A cysteine just past the end of a short strand is the most distinctive residue of this site on the Uvs104 domain protein from Pseudomonadota. The binder was a nanobody, and each round compared a variant with the template, meaning the best design up to that point. All structures and outcomes came from computational predictions of the interface, and none was measured.

Target sequence: MPLEYLRAIERDALPILECVPENVDKLRVLNAAGMVEVQLAPVDAPVQTARVLCVTGLGCATLRAPSVPRSSPRPSLRIPEPIDSD

Starting nanobody: QLQLQESGPGLVKPSETLSLTCTVSGGSISSSYYAWGWIRQPPGKGLEWIGHIFSNGTPEYNPSLENRVTISVDTSKNQFSLKLSSVTAADTAVYYCARLTRVILSSSGADADYRGQGTLVTVSS

Predicted structure:
Amino acid sequence: MPLEYLRAIERDALPILECVPENVDKLRVLNAAGMVEVQLAPVDAPVQTARVLCVTGLGCATLRAPSVPRSSPRPSLRIPEPIDSD
Amino acid sequence: QLQLQESGPGLVKPSETLSLTCTVSGGSISSSYYAWGWIRQPPGKGLEWIGHIFSNGTPEYNPSLENRVTISVDTSKNQFSLKLSSVTAADTAVYYCARLTRVILSSSGADADYRGQGTLVTVSS
Repeated sequence: MPLEYLRAIERDALPILECVPENVDKLRVLNAAGMVEVQLAPVDAPVQTARVLCVTGLGCATLRAPSVPRSSPRPSLRIPEPIDSD
Repeated sequence: QLQLQESGPGLVKPSETLSLTCTVSGGSISSSYYAWGWIRQPPGKGLEWIGHIFSNGTPEYNPSLENRVTISVDTSKNQFSLKLSSVTAADTAVYYCARLTRVILSSSGADADYRGQGTLVTVSS
């Protein structure tokens, strides 16, 4: 899932070049959500890699949020504990 | 399972060209999705990314080495190679070929999901 990937790259020294295609796909999702800043290869390039420049403030905040995300609004009456198990 | 093996001379004279070949077995380089790379570890130091190449022949090089490095791929032999010209004693290191997953650009480090056992190349008269 993209959030698990985001947690992994937050621990890395940035910037990085991501070379795994499945992870580049996760970066496209995270970039669209405003959680990372990335430089993507041109859409017509035969090889797709990504340069991950940083995790944004929104990305960092999302990683600190409780595992029940939206909470907020309350899609469930079972209150999610904000404590996520490791 | 995918295996990578380095081959080439373990001793190279100063000013000459270091030349290594990586043979890939258990899988095919022809996948356009992977970076096939060279990393090295000088004695007592951390890993340093040298460069990598994709199956379509497109390389990327560490800027600190790019004027001396050539990486090539031969998909028909399932091999990729490194040439590092004009070597000095500073180029003595254990050289690894690898399938890279990421490059840490600030420190020139790299991660790999498959790596060869490494070959020591000594630059000495």

Residues are numbered sequentially along each chain, with no antibody numbering scheme, and all edits were in the binder.

## Round 1: p.His52Val and p.Leu105Ile

The edits p.His52Val and p.Leu105Ile came together. In CDR2, His52 only grazed target Leu17. In CDR3, Leu105 formed a backbone hydrogen bond with target Pro15 and nestled against Pro15, Ile16, Leu17 and Arg51.

The pair ranked worse than the template. No reliable pose emerged, and neither edit could be blamed individually.

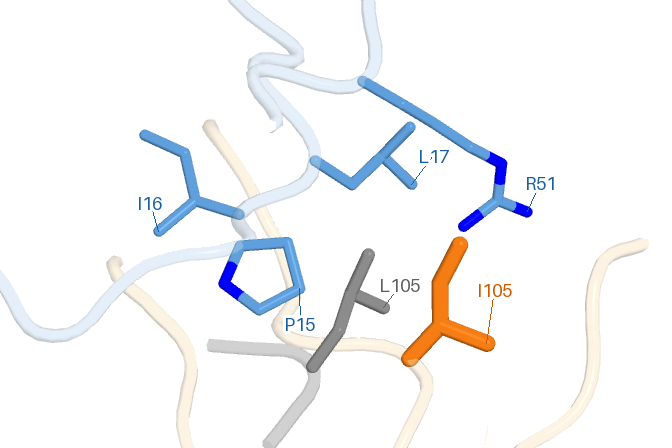
The p.Leu105Ile edit is overlaid on the earlier pose, with the old side chain gray, the new one orange, and target Pro15, Ile16, Leu17 and Arg51 blue. Each close-up shows one of several predicted models, with close polar atoms joined by dashes; only those that persist from model to model count as bonds in the text.

## Round 2: p.Leu105Asp

With p.Leu105Asp, a short acid replaced the leucine lying against target Pro15, Ile16, Leu17 and Arg51.

This variant scored below the template and could not be placed with confidence. Despite the nearby arginine, the patch was mostly hydrophobic and probably offered a carboxylate too little in return for shedding its water.

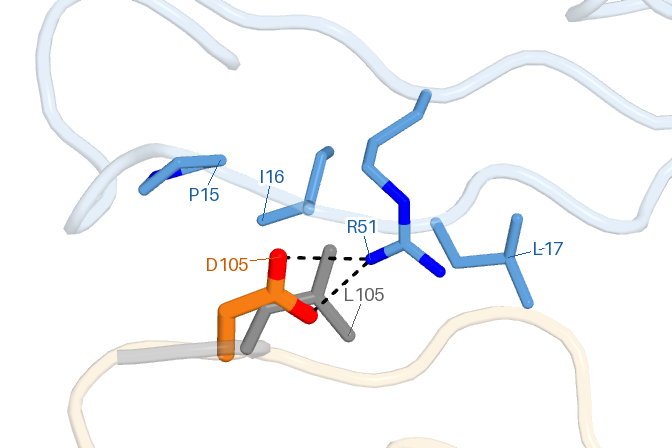
The p.Leu105Asp edit is shown with target Pro15, Ile16, Leu17 and Arg51.

## Round 3: p.Val103Met

Val103 in CDR3 rested on target Leu17, and their backbones were hydrogen bonded. The edit p.Val103Met made the side chain longer and more flexible.

It underperformed in silico, leaving the pose uncertain. Compact, beta-branched valine favors an extended backbone, which may have suited pairing with the target's strand.

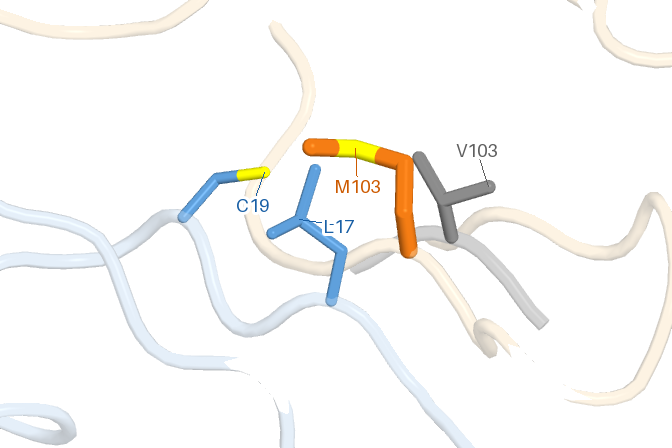
Laid onto the earlier pose, p.Val103Met appears beside target Leu17 and Cys19.

## Round 4: p.Arg102Tyr

The edit p.Arg102Tyr put a neutral ring in place of a CDR3 arginine that formed a salt bridge with target Asp12.

Tyrosine ranked worse, with no dependable pose to inspect. A flexible, positive side chain plausibly fitted better near the target's acidic Asp12 and Glu18, though that need not mean this particular bridge was essential.

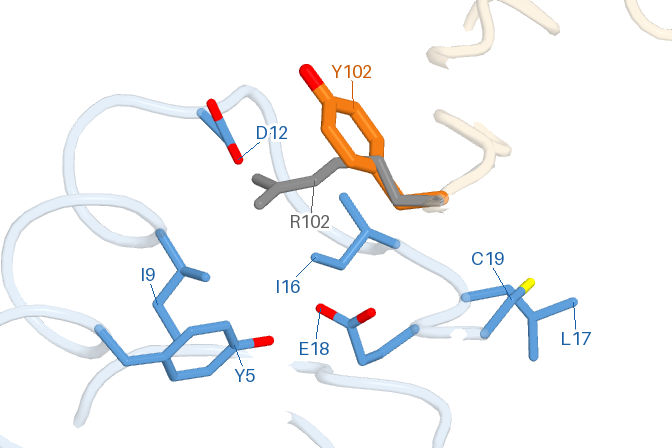
The p.Arg102Tyr edit is overlaid on the earlier pose among target residues including Asp12, Ile16 and Glu18.

## Round 5: p.Phe54Arg

In CDR2, Phe54 leaned on target loop residues Val47 and Thr49. The edit p.Phe54Arg exchanged its ring for a long, charged chain.

The variant scored about level with the template and was not kept. Arg54 still lay against Val47, suggesting that its aliphatic stem could partly stand in for the ring.

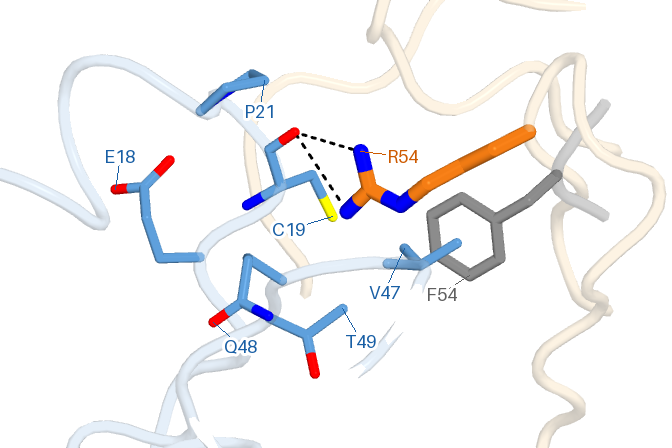
The p.Phe54Arg edit is shown with target residues including Val47, Gln48 and Thr49.

## Round 6: p.Glu60Asp

The edit p.Glu60Asp shortened a CDR2 acid that made only glancing contact with target Leu17 and Arg51.

The ranking was essentially unchanged, so the template stayed. Asp60 brushed Leu17 alone, and the faint contact with Arg51 apparently counted for little in this pose.

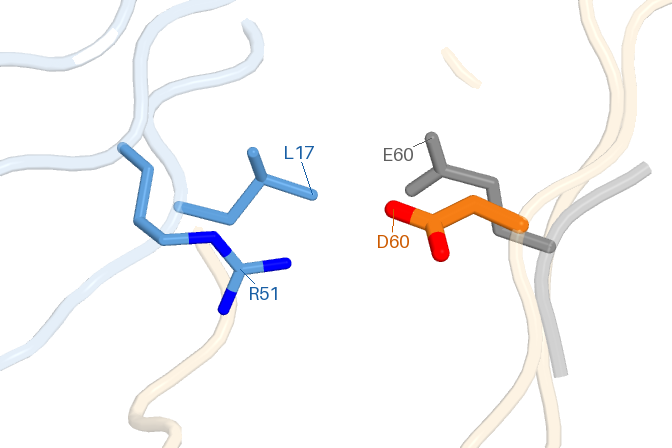
Target Leu17 and Arg51 are drawn beside p.Glu60Asp.

## Round 7: p.Ala35Lys

Ala35 in CDR1 sat against target Cys19, and p.Ala35Lys extended its methyl group into a long, positively charged chain.

The result scored far below the template and gave no trustworthy pose. Lysine's reach, or the cost of burying its charge beside the cysteine, may have been responsible.

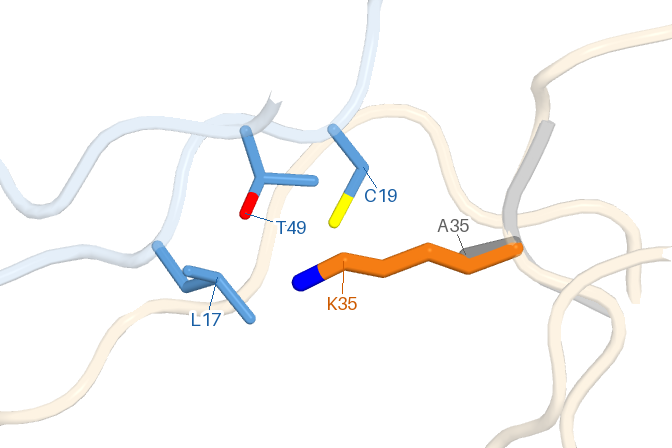
On the earlier pose, p.Ala35Lys is shown with target Leu17, Cys19 and Thr49.

## Round 8: p.Phe54Asn

With p.Phe54Asn, a small amide replaced the ring that rested on target Val47 and Thr49.

The two designs ranked about equally, and phenylalanine stayed. Asn54 only skimmed Thr49, while binder Tyr33 picked up packing against target Gln48, possibly making up for the missing ring.

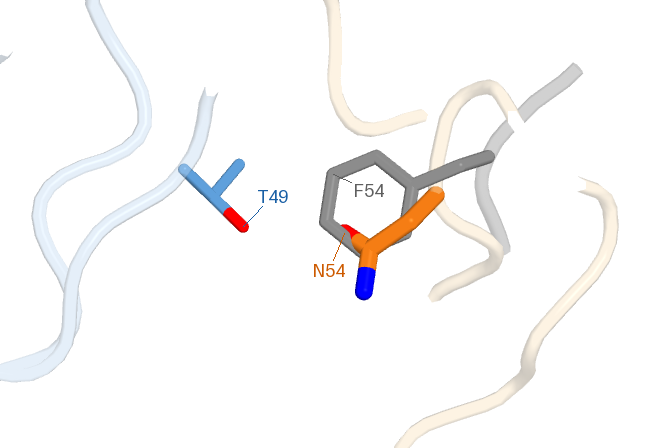
The p.Phe54Asn edit appears near target Thr49, with the old binder laid onto the new pose.

## Round 9: p.Leu100Trp and p.Ile104Glu

This round combined p.Leu100Trp and p.Ile104Glu in CDR3. Leu100 had scarcely reached target Cys19, whereas Ile104 lay against Ala13 in a target helix.

The combination ranked far worse, and its placement was unresolved. Either tryptophan's bulk or a charge at a nonpolar contact could have hurt, but their effects were not separated.

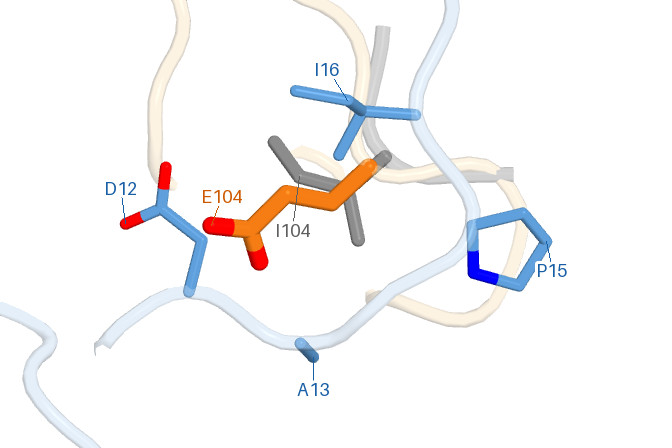
The p.Ile104Glu edit is shown with target Asp12, Ala13, Pro15 and Ile16.

## Round 10: p.Leu100Phe

The single edit p.Leu100Phe introduced an aromatic ring where leucine had lightly touched target Cys19.

It underperformed the template in silico and lacked a convincing pose. So faint an original contact hardly explained the loss, though the ring may have fitted poorly at the base of CDR3.

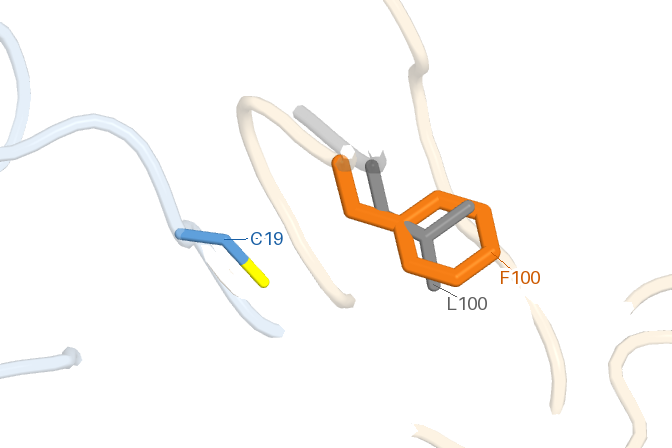
Overlaid on the earlier pose, p.Leu100Phe appears next to target Cys19.

## Round 11: p.Leu100Gln

In p.Leu100Gln, the same leucine at the fringe of target Cys19 became a polar residue of similar size.

Glutamine scored far below the template, again without a reliable pose. Bulk was an unlikely cause here, which suggested that the position also needed hydrophobic character, perhaps to support the loop.

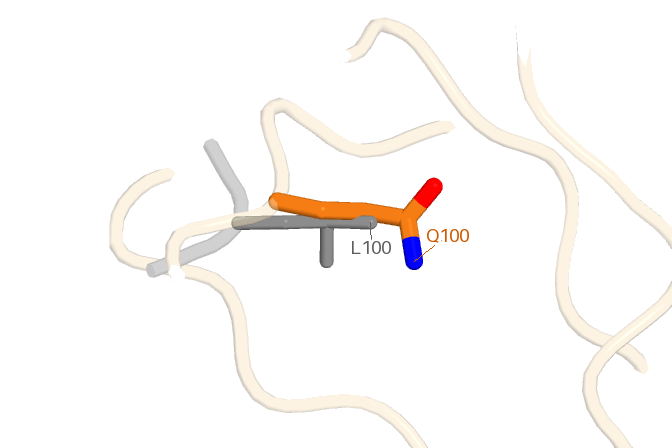
The p.Leu100Gln edit is shown with no target residue close enough to draw.

## Round 12: p.Tyr33Lys

Tyr33 in CDR1 made marginal contact with target Cys19 and Pro21. The edit p.Tyr33Lys traded its ring for a flexible, charged chain.

This variant ranked better and became the template. Lys33 merely grazed Pro21, so direct contacts did not account for the gain.

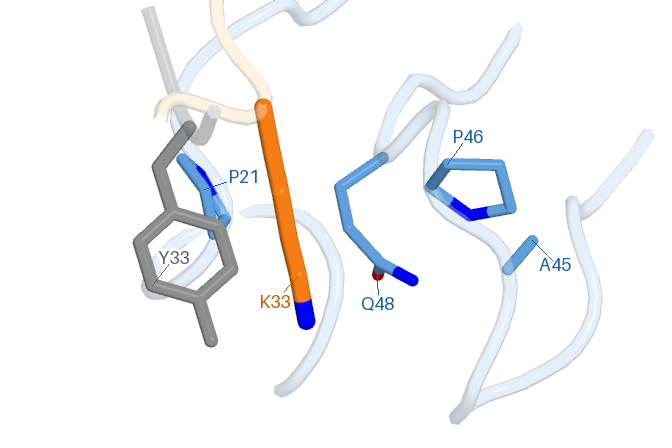
Target Pro21, Ala45, Pro46 and Gln48 are drawn around p.Tyr33Lys.

## Round 13: p.Ile104Tyr

In the template carrying Lys33, binder Ile104 only brushed target Ala13, Pro15 and Ile16. The edit p.Ile104Tyr gave it a larger, aromatic side chain.

Tyrosine outperformed isoleucine in silico and was carried forward. It settled against Ala13 and Ile16, probably covering this nonpolar patch more fully. Binder Arg102 lost its salt bridge with target Asp12, so that pairing appeared dispensable.

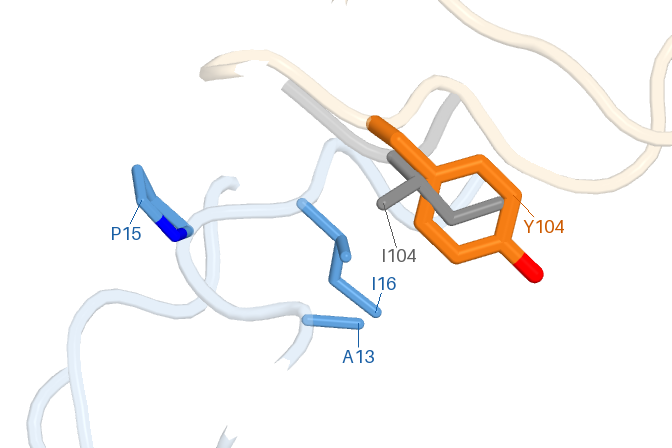
The p.Ile104Tyr edit is shown beside target Ala13, Pro15 and Ile16.

## Round 14: p.Tyr34Leu and p.Ala35His

Neighboring CDR1 residues changed together in p.Tyr34Leu and p.Ala35His. Tyr34 had rested against target Val20 and Pro21, and Ala35 against Cys19.

The pair scored above the template, and both edits were kept. The pose shifted, leaving Leu34 on Val20 and His35 on target Thr49. Binder Glu60 gained a salt bridge with target Arg51, while binder Lys33 and Leu105 gained packing against target Pro21 and Leu17, respectively. Binder Phe54 lost its packing with Thr49. The benefit may have come from this broader reseating, and neither edit could be credited alone.

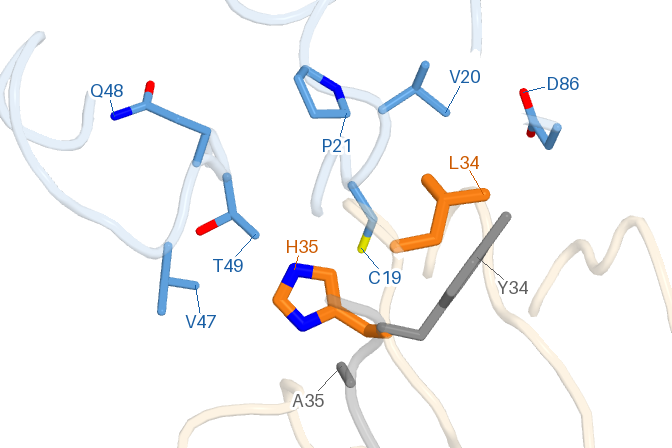
The p.Tyr34Leu and p.Ala35His edits appear with target residues including Cys19, Val20, Pro21 and Thr49.

## Round 15: p.Val103Tyr

The edit p.Val103Tyr placed a large ring where valine met target Leu17 through both packing and a backbone hydrogen bond.

It ranked far worse than the template. Tyr103 retained those interactions and also reached target Cys19, but the pose moved. Together with the methionine result, this suggested that a larger side chain here disturbed the overall fit.

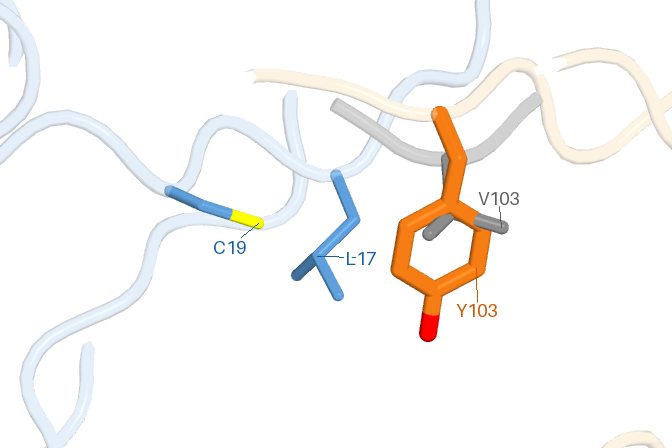
The p.Val103Tyr edit is shown with target Leu17 and Cys19, the old binder laid onto the new pose.

## Round 16: p.Ser106Ala

Ser106 in CDR3 just reached target Leu14 and Pro15, and p.Ser106Ala removed its hydroxyl.

The variant scored on a par with the template and was not adopted. Ala106 skimmed Pro15, and binder Lys33 no longer packed against target Pro21. The hydroxyl seemed to contribute little.

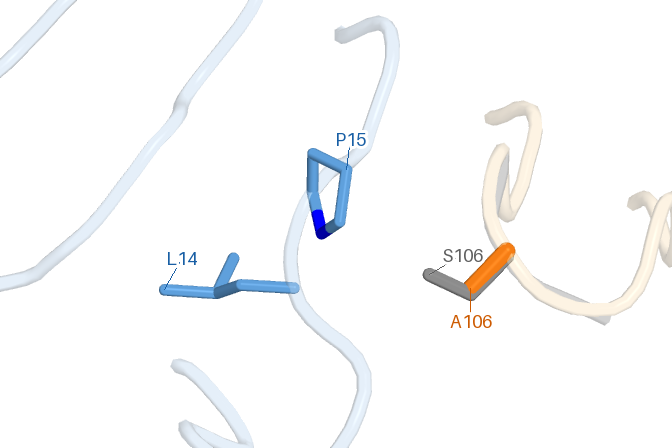
Target Leu14 and Pro15 are drawn beside p.Ser106Ala.

## Round 17: p.Phe54Tyr

The edit p.Phe54Tyr added a hydroxyl to the CDR2 ring, which now lay against target Val47.

This design underperformed in silico. Tyr54 hydrogen bonded to the backbone of target Pro46 and contacted Pro46 and Val47, but binder Lys33 and Leu34 lost their packing with target Pro21 and Val20. Since arginine and asparagine were tolerated on an earlier template, the cost more likely came from disturbing CDR1 than from polarity itself.

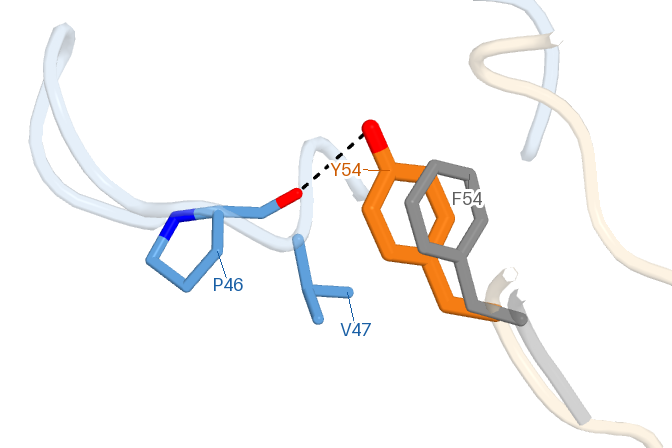
The p.Phe54Tyr edit appears with target Pro46 and Val47.

## Round 18: p.Leu100Ile

With p.Leu100Ile, the branch point moved closer to the backbone in a residue that hardly touched target Cys19.

Isoleucine ranked better and entered the template. Its own contact with Cys19 remained faint, while binder Phe54 gained packing with target Pro46 and binder Lys33 lost it with target Pro21. The effect was probably indirect, with beta branching adjusting CDR3 while size and hydrophobicity were preserved.

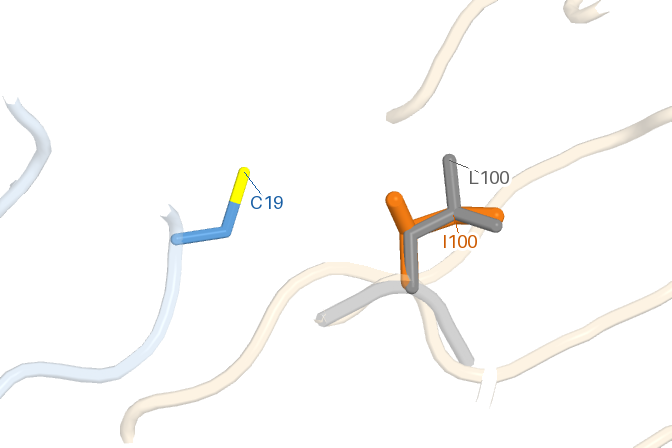
The p.Leu100Ile edit is shown near target Cys19.

## Round 19: p.Ile100Tyr

The edit p.Ile100Tyr swapped that isoleucine, still at the margin of target Cys19, for a phenol ring.

The variant scored far below the template. Tyr100 also only grazed Cys19, and although binder Arg102 regained its bridge to target Asp12, binder Tyr104 lost its packing with target Ala13. As with phenylalanine, a ring here may have distorted the loop.

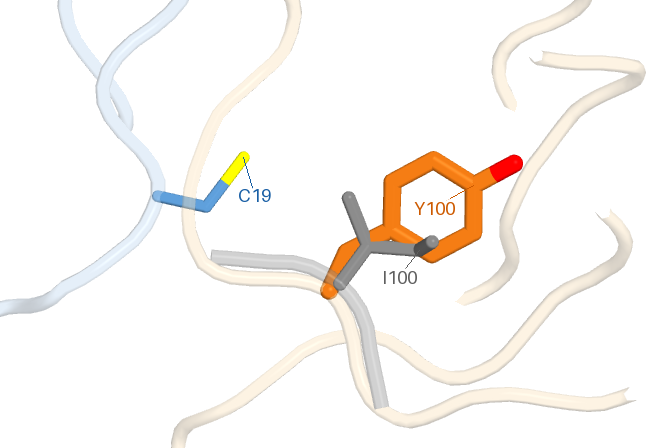
Target Cys19 is drawn beside p.Ile100Tyr.

## The resulting design

The best design overall came from round 18 and ranked far better than the start, with a confidently predicted interface. It carried p.Tyr33Lys, p.Tyr34Leu, p.Ala35His, p.Leu100Ile and p.Ile104Tyr.

Final nanobody: QLQLQESGPGLVKPSETLSLTCTVSGGSISSSKLHWGWIRQPPGKGLEWIGHIFSNGTPEYNPSLENRVTISVDTSKNQFSLKLSSVTAADTAVYYCARITRVYLSSSGADADYRGQGTLVTVSS

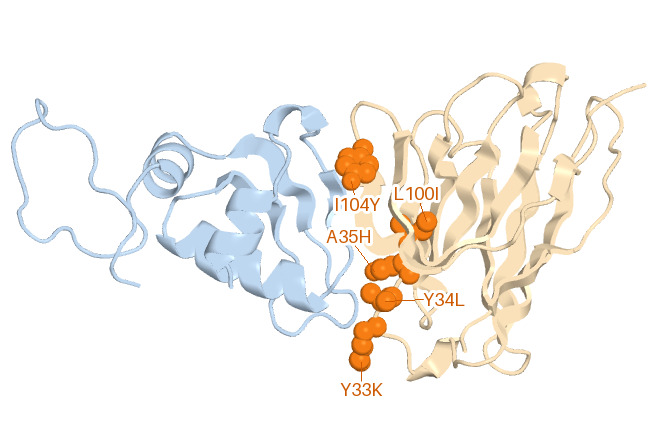
The whole final complex is shown with the target pale blue, the binder pale orange, and side chains that differ from the start as orange spheres.

The predictions favored a CDR3 running along the target's strand, with binder Thr101, Val103 and Leu105 making backbone hydrogen bonds to target Cys19, Leu17 and Pro15, respectively. Among the side chains tried, they preferred aliphatic isoleucine at binder position 100, compact valine at 103, tyrosine at 104 over target Ala13 and Ile16, and hydrophobic leucine at 105. Arginine was favored at 102, where it finally lay against target Ile16 and paired with Glu18.

Around that core, the favored design set binder Leu34 against target Val20 and binder His35 against target Cys19 and Thr49, though these edits were only tested together. Lysine was preferred to tyrosine at peripheral position 33. In CDR2, Phe54 and Thr58 met the target loop around Val47, and Glu60 paired with target Arg51.

The predictions argued against aromatic or polar residues at binder position 100, larger side chains at 103, aspartate at 105, lysine at 35, and tyrosine at 54 or 102. Above all, they favored preserving the fit of the whole interface, since several variants gained a local contact and still ranked worse.